# Nanobody design against a Streptomyces bacterial transcriptional activator domain-containing protein

Target sequence: MRGRPFSGADLTWAAARIQEMLVRITDVAHTLATWHRTAPRPDLTAARRVVTRGLDIDDSAEILYQDWMLIENQAGNRAGVSAAYETLRTVNQRLEIGMEGETEKVFDTIMSRTAS

Starting nanobody, numbered sequentially like the target: QVQLAETGGGLVQPGGARTLSCAASESNVILLLMGWYRQAPGKPRELVAEIALDGETNYGDSLKGRFTISRDNAANTVNLQMNNLAPEDTALYYCNAYRVSGRIVQQYWGQGTQVTVSS

Backbone model:
């Protein structure tokens, strides 16, 4: 489904404020999720919660899907990795945009891991 | 859909104070911006105050200093404290909110609450 930017109003101040908050929310979610995942005592439940809340606001924030895949991989949940990737692919198809190269790298790295 | 319900309107004497309140029907939706507009008879609707989820505010130029906006993010409520009211503040006051989901911005309006400042 094609998204509508700023449905119902296109007020300059409100539009600018909303865009600033979307960027800030995505940055905060990414930073916190990374910190929770990579801390000396990782908290993957907290990391997943942060990503989920960020995606509820902006389900097109591709960096958060990368975080989601990394979280699920660290949790040993390969089905979750695939689900995150496929969810983003569906969103990008709806938005008529392509997948970012970094997202493909993250997915390929996870799915092509060799036993150590 | 989000529905907005205003309360707190009514008759007030000049120099008086009044608090308007607005509650969203759904507390689990995220409203990035909430605020108040007003419309007096024969005039265009004008901004009174807006407040963002992070607490940043924007006030209409002629209203600065007399009105204070605040919000409770958990309850999805917004309040407007109006002080030193004058007859020119008589208007229908509308609650307004913006929701973003999947980058789609949706704007919601309340039915309005009348504030009348008697001369």
């Amino acid at each position: 489904m094609r998204g509508r930017p700023f449905s119902g109003a296109d007020l300059t101040w409100a539009a600018a404020r909303i865009q600033e908050m979307l960027v800030r929310i995505t940055d905060v979610a990414h930073t916190l999720a990374t910190w929770h995942r990579t801390a000396p005592r990782p908290d993957l439940t907290a990391a997943r919660r942060v990503v989920t809340r960020g995606l509820d606001i902006d389900d097109s924030a591709e960096i958060l899907y990368q975080d989601w895949m990394l979280i699920e991989n660290q949790a040993g949940n390969r089905a979750g990795v695939s689900a995150a990737y496929e969810t983003l692919r569906t969103v990008n198809q709806r938005l008529e945009i392509g997948m970012e190269g970094e997202t493909e790298k993250v997915f390929d790295t996870i799915m092509s891991r060799t036993a150590s | 859909q989000v529905q907005l319900a205003e309360t707190g309107g009514g008759l007030v004497q000049p120099g008086g104070a009044r608090t308007l309140s607005c509650a969203a029907s759904e507390s689990n939706v995220i409203l990035l911006l909430m605020g108040w507009y007003r419309q007096a008879p024969g005039k265009p609707r004008e901004l009174v105050a807006e407040i963002a989820l992070d607490g940043e505010t924007n006030y209409g130029d002629s209203l600065k200093g007399r009105f204070t906006i605040s919000r409770d993010n958990a309850a999805n409520t917004v309040n407007l404290q109006m002080n030193n009211l004058a007859p020119e503040d008589t208007a229908l006051y509308y609650c307004n909110a913006y929701r973003v989901s999947g980058r789609i911005v949706q704007q919601y309006w309340g039915q309005g609450t009348q504030v009348t400042v008697s001369s």

All structures here come from models, and the effects on binding are predicted by evaluating those interfaces, not measured.

## CDR3 and the target's loops

What does V105S do to the starting design, our first incumbent? The binder's Val105, in CDR3, packs against the target's Phe6.

Result: Computed binding stays about level, and the incumbent keeps its place. The candidate cannot be positioned reliably, so whether serine can stand in for valine beside the aromatic ring remains uncertain.

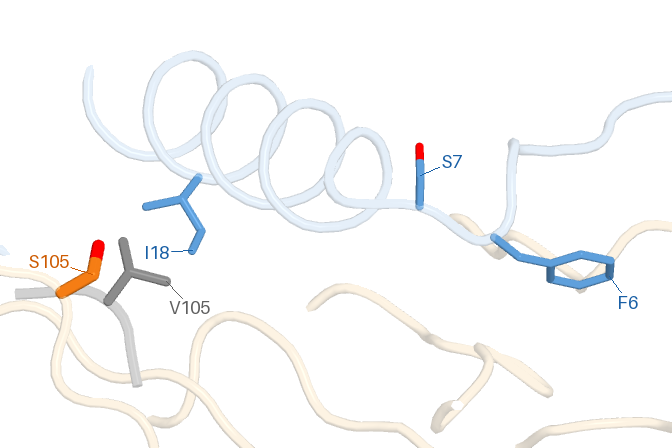
V105S near the target's Phe6, Ser7 and Ile18, with the old side chain gray, the new one orange and target residues blue. Here and below, any dashes link polar atoms that lie close in one sampled model; some don't hold up in repeat predictions, and the text doesn't count them.

How do S101K and G102W fare together? In CDR3, Ser101 grazes the target's Asp56 and Ile57, while Gly102 makes a backbone hydrogen bond with that isoleucine.

Result: Computed binding goes up, and this candidate becomes the incumbent. Lys101 remains peripheral, but Trp102 forms backbone hydrogen bonds with the target's Asp56 and Ile57 and packs against its Asp56 and Asp59. The pose shifts: the binder's Arg99 gains a salt bridge to target Asp56, and its Tyr98 leaves target Ala14. The indole's broad surface may help, though neither mutation is tested alone.

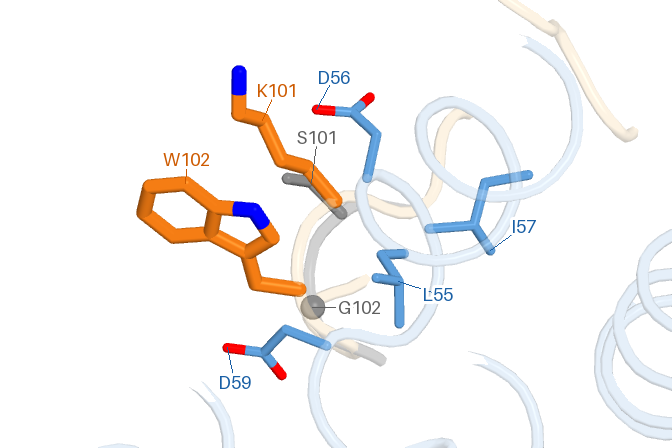
G102W and S101K beside the target's Asp56, Ile57 and Asp59.

## CDR2, CDR3 and the charged contacts

What follows from D54P with Y59R, both in CDR2? The incumbent's Asp54 forms a salt bridge with the target's Arg17, while its Tyr59 has no lasting contact.

Result: Computed binding goes down sharply, and no dependable pose emerges. Proline removes a negative charge and restricts the backbone, either of which could hurt, but Y59R may contribute too.

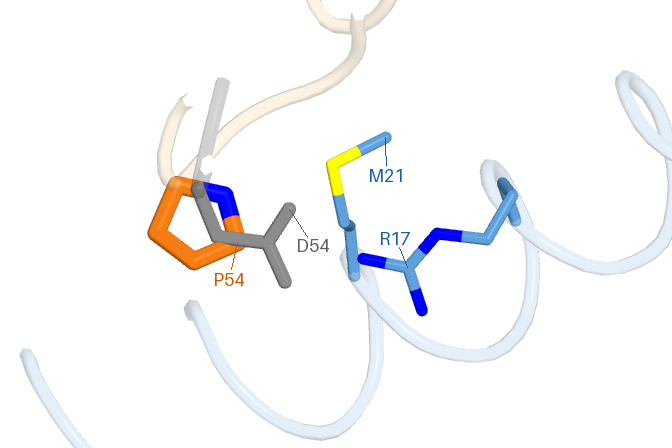
D54P laid onto the incumbent's pose, near the target's Arg17 and Met21.

What about E56N with R99Y? The binder's Glu56 rests against target Arg17, and its Arg99 makes the salt bridge to target Asp56.

Result: The pair sends computed binding down. Asn56 only brushes the target's Trp13 and Arg17, Tyr99 hardly reaches its Asp56, and the binder's Val100 loses target Ile57. Each mutation removes a charge facing an opposite one, a plausible cost.

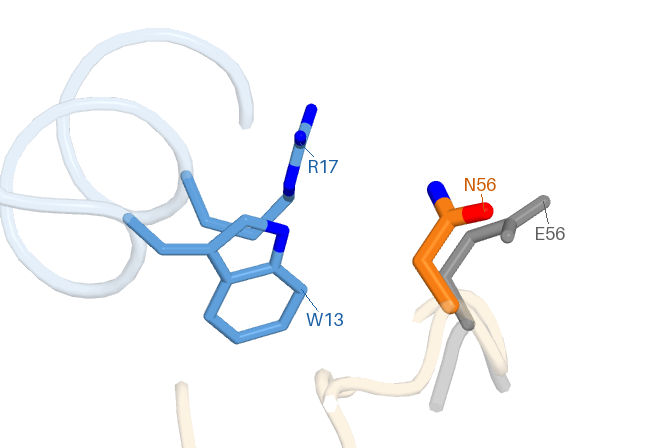
E56N beside the target's Trp13 and Arg17.

Does I104T matter? The binder's Ile104, in CDR3, has no consistent partner on the target.

Result: Computed binding goes down, so isoleucine stays. Threonine finds no steady partner either, and although the pose shifts, the contacts do not explain the loss.

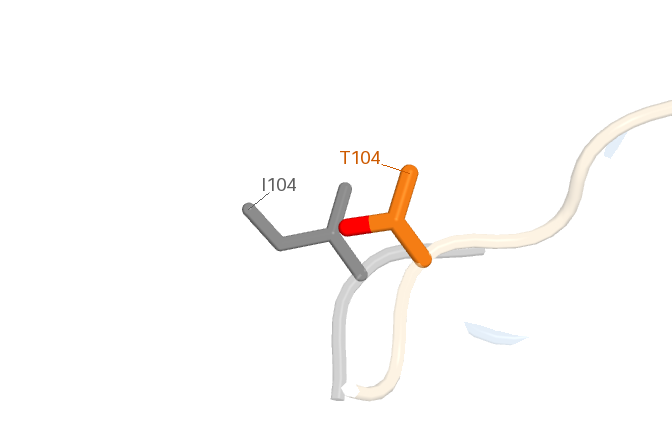
I104T, with no target residue near enough to be drawn.

What happens when CDR2 takes L53R and Y59R? Its Leu53 lightly touches the target's Met21 and Ile25, and its Tyr59 makes no regular contact.

Result: Down goes computed binding, with a shift in pose. The binder's Arg53 just grazes target Met21, and its Arg59 finds no stable partner. Added positive charge may suit this greasy, arginine-flanked patch poorly.

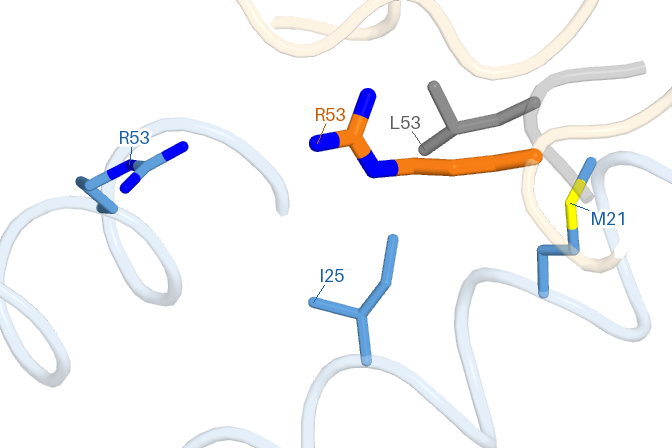
The binder's L53R near the target's Met21, Ile25 and its own Arg53.

How does CDR3 respond to V100K with W102Y? Val100 packs against the target's Leu22 and Ile57, while Trp102 lies on its Asp56 and Asp59 and makes backbone hydrogen bonds to its Asp56 and Ile57.

Result: Computed binding goes far down, and the candidate lacks a trustworthy pose. Placing lysine's charge between hydrophobic side chains is probably costly, though the smaller ring at 102 could also matter.

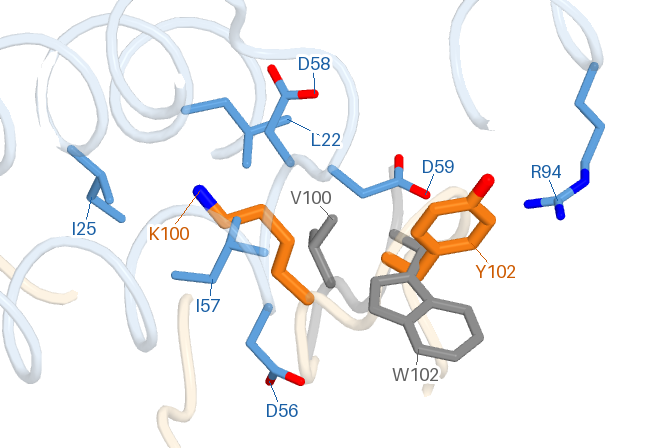
W102Y and V100K laid onto the incumbent's pose, near the target's Leu22, Ile57, Asp59 and Arg94.

What is the effect of E56R with N58T? In CDR2, Glu56 lies against the target's Arg17 and Asn58 against its Trp13.

Result: Computed binding goes down steeply, leaving the pose uncertain. An arginine facing target Arg17 would be expected to repel it, but the threonine's share cannot be separated out.

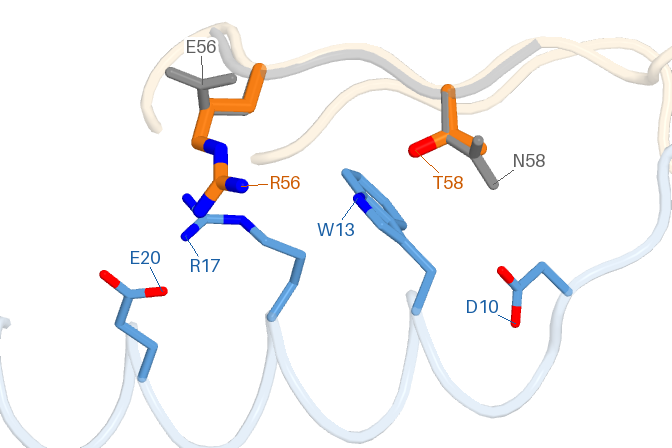
E56R and N58T laid onto the incumbent's pose, near the target's Trp13, Arg17 and Glu20.

## CDR3 along the target's acidic loop

What does R103T do? The binder's Arg103 forms salt bridges with the target's Asp58 and Asp59, hydrogen-bonds to its Ser60 and the backbone of its Ile57, and packs against its Asp58, Ser60 and Leu95.

Result: This single mutation takes computed binding a long way down, with no reliable pose. Threonine cannot reproduce arginine's charge or reach, and its branched side chain may fit the loop poorly.

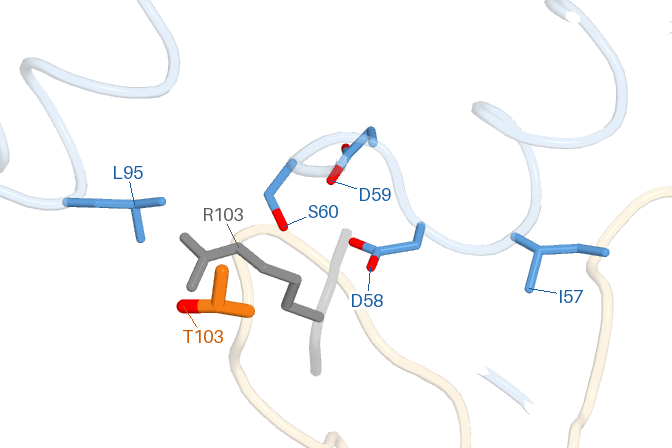
R103T beside the target's Asp58, Asp59, Ser60 and Leu95.

And R103G? It replaces the same arginine, with its salt bridges to the target's Asp58 and Asp59, by a residue with no side chain.

Result: Computed binding goes up, making this the incumbent. Gly103 hydrogen-bonds through its backbone to target Asp59, and the pose shifts. The binder's Ile30, Leu32 and Val100 gain packing on the target's Asp56, Ile57 and Asp58, respectively. Binder Leu33 leaves target Trp13, and the salt bridges from binder Asp54 to target Arg17 and binder Arg99 to target Asp56 disappear.

Lost charge alone therefore cannot explain the threonine outcome. Glycine's small size and flexibility may allow a different fit that repays the missing salt bridges.

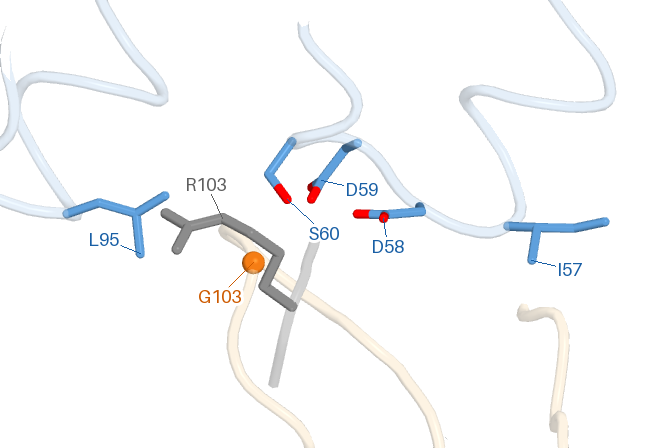
R103G beside the target's Asp58, Asp59, Ser60 and Leu95.

What comes of V100I with I104T? The binder's Val100 now packs against the target's Leu22 and Asp58, and its Ile104 against target Leu95.

Result: Up goes computed binding, and both mutations enter the incumbent. Ile100 keeps valine's partners, while Thr104 only skims target Leu95. The binder's Leu32 gains target Ile18 as its Val105 loses it, its Leu33 regains target Trp13, and its Asp54 again bridges to target Arg17. Isoleucine may fill the space better, but I104T, unfavorable earlier, could also act differently in this pose.

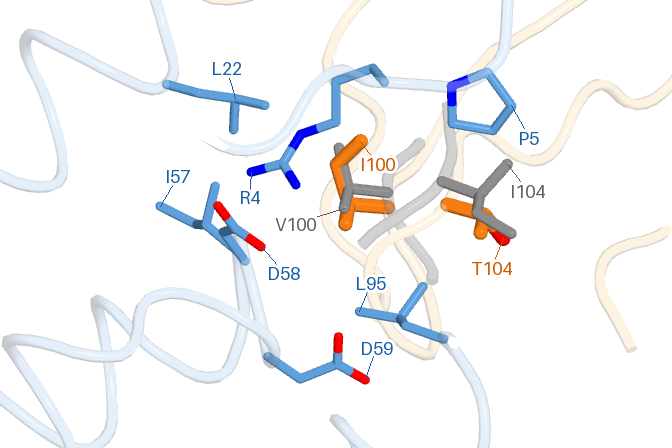
V100I and I104T near the target's Leu22, Asp58 and Leu95.

## CDR1, its neighbors and the helical face

How do I30T and L33I fare in CDR1? Ile30 sits against the target's Ile57, and Leu33 against its Trp13 and Ala14.

Result: Computed binding goes up, and the pair carries forward in a new incumbent. Thr30 retains target Ile57, while Ile33 keeps leucine's partners and adds target Ile18. The binder's Val105 also regains that isoleucine, though its Glu56 loses a salt bridge to target Arg17. Better hydrophobic packing on the helix is a plausible reason, with neither mutation isolated.

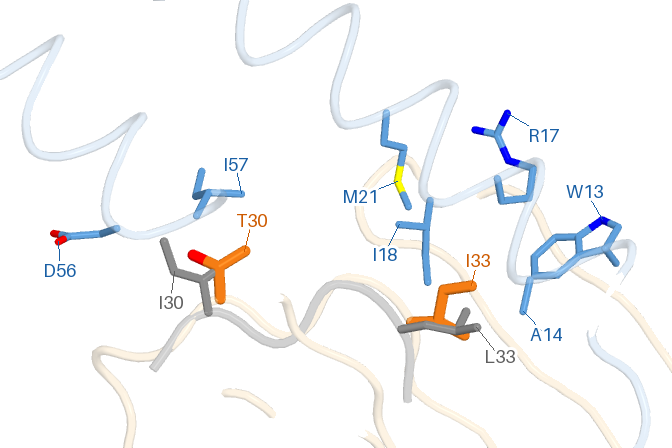
L33I and I30T near the target's Trp13, Ala14, Ile18 and Ile57.

What about L32I with N58Y? The binder's Leu32 nestles against the target's Ile18, Met21 and Leu22, and its Asn58 against target Trp13.

Result: Computed binding goes down, although both new residues keep the old partners. The binder's Ile33 gains target Arg17, and its Val105 loses target Ile18. These small differences give no clear explanation.

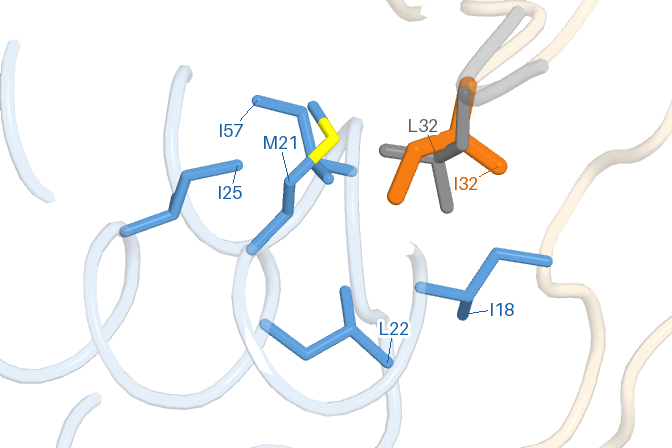
L32I beside the target's Ile18, Met21 and Leu22.

What do N58G and V105E bring? The binder's Asn58 packs against target Trp13, and its Val105 against the target's Phe6 and Ile18.

Result: With these two, computed binding goes down. Gly58 scarcely touches the tryptophan, and Glu105 keeps the isoleucine but loses the phenylalanine. Reduced packing and a charge on a nonpolar patch may both contribute.

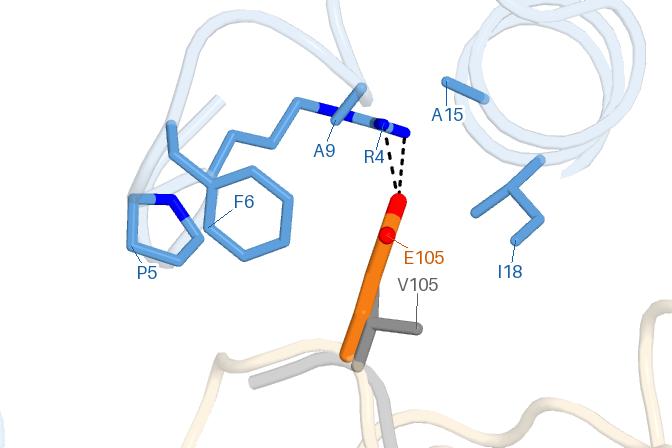
V105E near the target's Phe6, Ala9 and Ile18.

## Contacts at both sides of the site

What happens with D54K and G103P? The binder's Asp54 bridges to the target's Arg17 and Arg24 and packs against its Met21, while binder Gly103 makes the backbone hydrogen bond to target Asp59.

Result: Computed binding goes down heavily, and the candidate cannot be placed with confidence. Lysine would face two like charges, and proline stiffens the backbone and lacks an amide hydrogen. Either could be responsible.

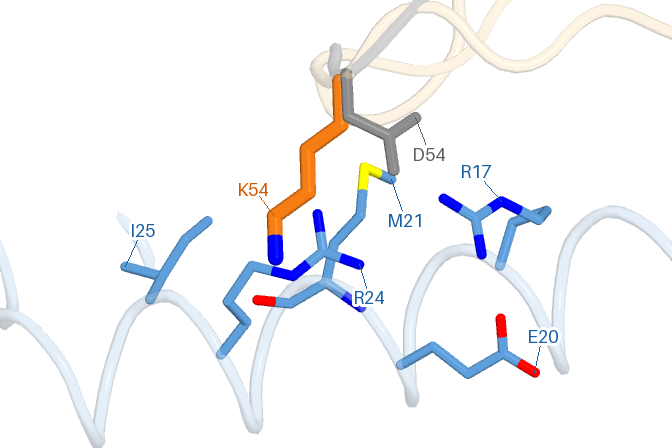
D54K laid onto the incumbent's pose, near the target's Arg17, Met21 and Arg24.

How does L32I fare alongside N58T? Again, binder Leu32 starts against the target's Ile18, Met21 and Leu22, and binder Asn58 against its Trp13.

Result: Computed binding goes down by a wide margin. Ile32 loses target Leu22, and Thr58 leaves target Trp13, merely brushing its Arg17. The binder's Ile33 also leaves the tryptophan, and its Asp54 loses the target's Arg17 and Met21.

New contacts from binder Ile33, Glu50 and Leu53 to the target's Met21, Arg17 and Ile57, respectively, apparently cannot compensate. Since L32I with N58Y costs less, threonine probably suits position 58 worse than tyrosine in this setting.

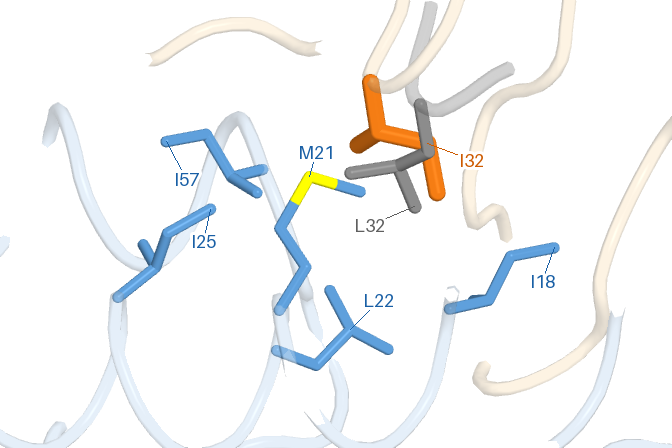
L32I near the target's Ile18, Met21, Leu22 and Ile25.

What follows from E50M with G103V? The binder's Glu50 lies against target Trp13, and its Gly103 hydrogen-bonds to target Asp59.

Result: There is a large step down in computed binding. Met50 keeps the tryptophan contact, while Val103 trades the hydrogen bond for packing on the target's Ser60 and Leu95. Binder Leu32 loses target Leu22, and binder Ile100 exchanges target Asp58 for Ile18. Valine may displace the loop, although E50M could share the blame.

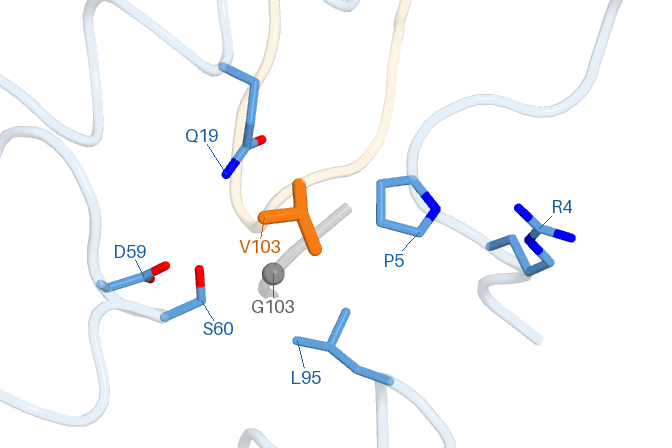
G103V near the target's Asp59, Ser60 and Leu95.

What does G103F do alone? It puts an aromatic ring on the binder residue whose backbone hydrogen-bonds to target Asp59.

Result: Computed binding goes far down. Yet Phe103 makes backbone hydrogen bonds to the target's Arg4 and Asp59 and packs against its Asp59, Val91, Arg94 and Leu95, while binder Ile100 loses target Asp58. The richer contacts do not account for the outcome. The ring may crowd Trp102, which uses some of the same surface in the incumbent.

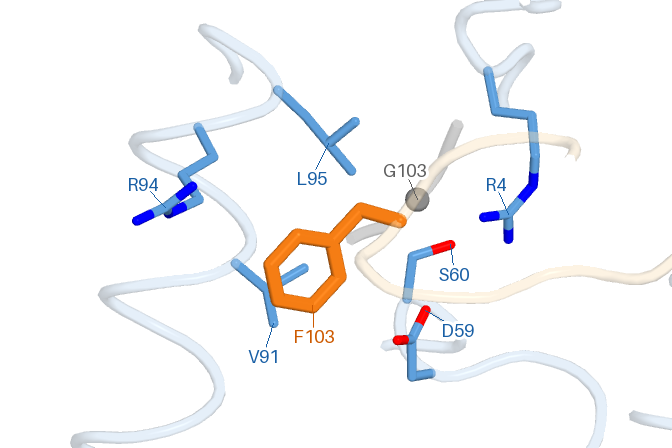
G103F among the target's Arg4, Asp59, Val91, Arg94 and Leu95.

## What this target wants from a binder

The best design carries I30T, L33I, V100I, S101K, G102W, R103G and I104T. Its computed binding is far above that of the start, and its interface is predicted with confidence.

Final sequence: QVQLAETGGGLVQPGGARTLSCAASESNVTLLIMGWYRQAPGKPRELVAEIALDGETNYGDSLKGRFTISRDNAANTVNLQMNNLAPEDTALYYCNAYRIKWGTVQQYWGQGTQVTVSS

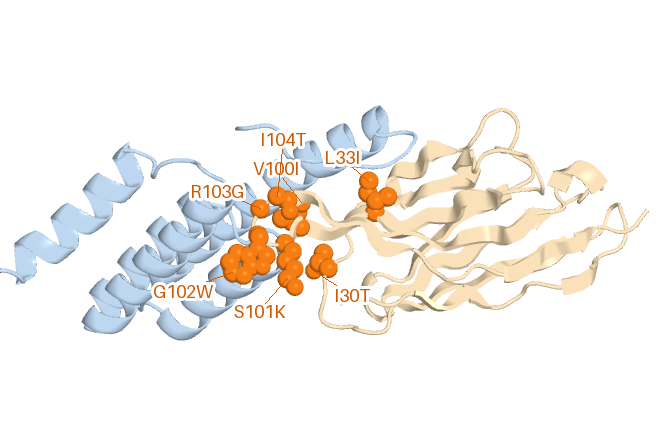
The final complex, with the target pale blue, the binder pale orange and side chains that differ from the start as orange spheres.

The predictions favor a hydrophobic center, with binder Leu32, Ile33, Tyr98, Ile100 and Val105 covering the target's Phe6, Trp13, Ala14, Ile18, Met21 and Leu22. Beside it, they favor acidic residues at binder positions 54 and 56, facing the target's Arg17 and, for Asp54, Arg24. Binder Glu50 and Asn58 rest on target Trp13, and Thr30 suffices against target Ile57.

In CDR3, the preferred arrangement is a large aromatic residue followed by glycine. Trp102 packs against the target's Val91 and Arg94, and both residues hydrogen-bond through their backbones to its Asp59.

The predictions weigh against positive charge at binder positions 53, 54 and 56, charged residues at 100 and 105, and replacing Leu32 or Asn58, though all of this comes from paired mutations. Single mutations speak more directly at 103, where glycine is favored over arginine and phenylalanine, and threonine is strongly disfavored. There, room and backbone freedom appear to matter more than additional contacts.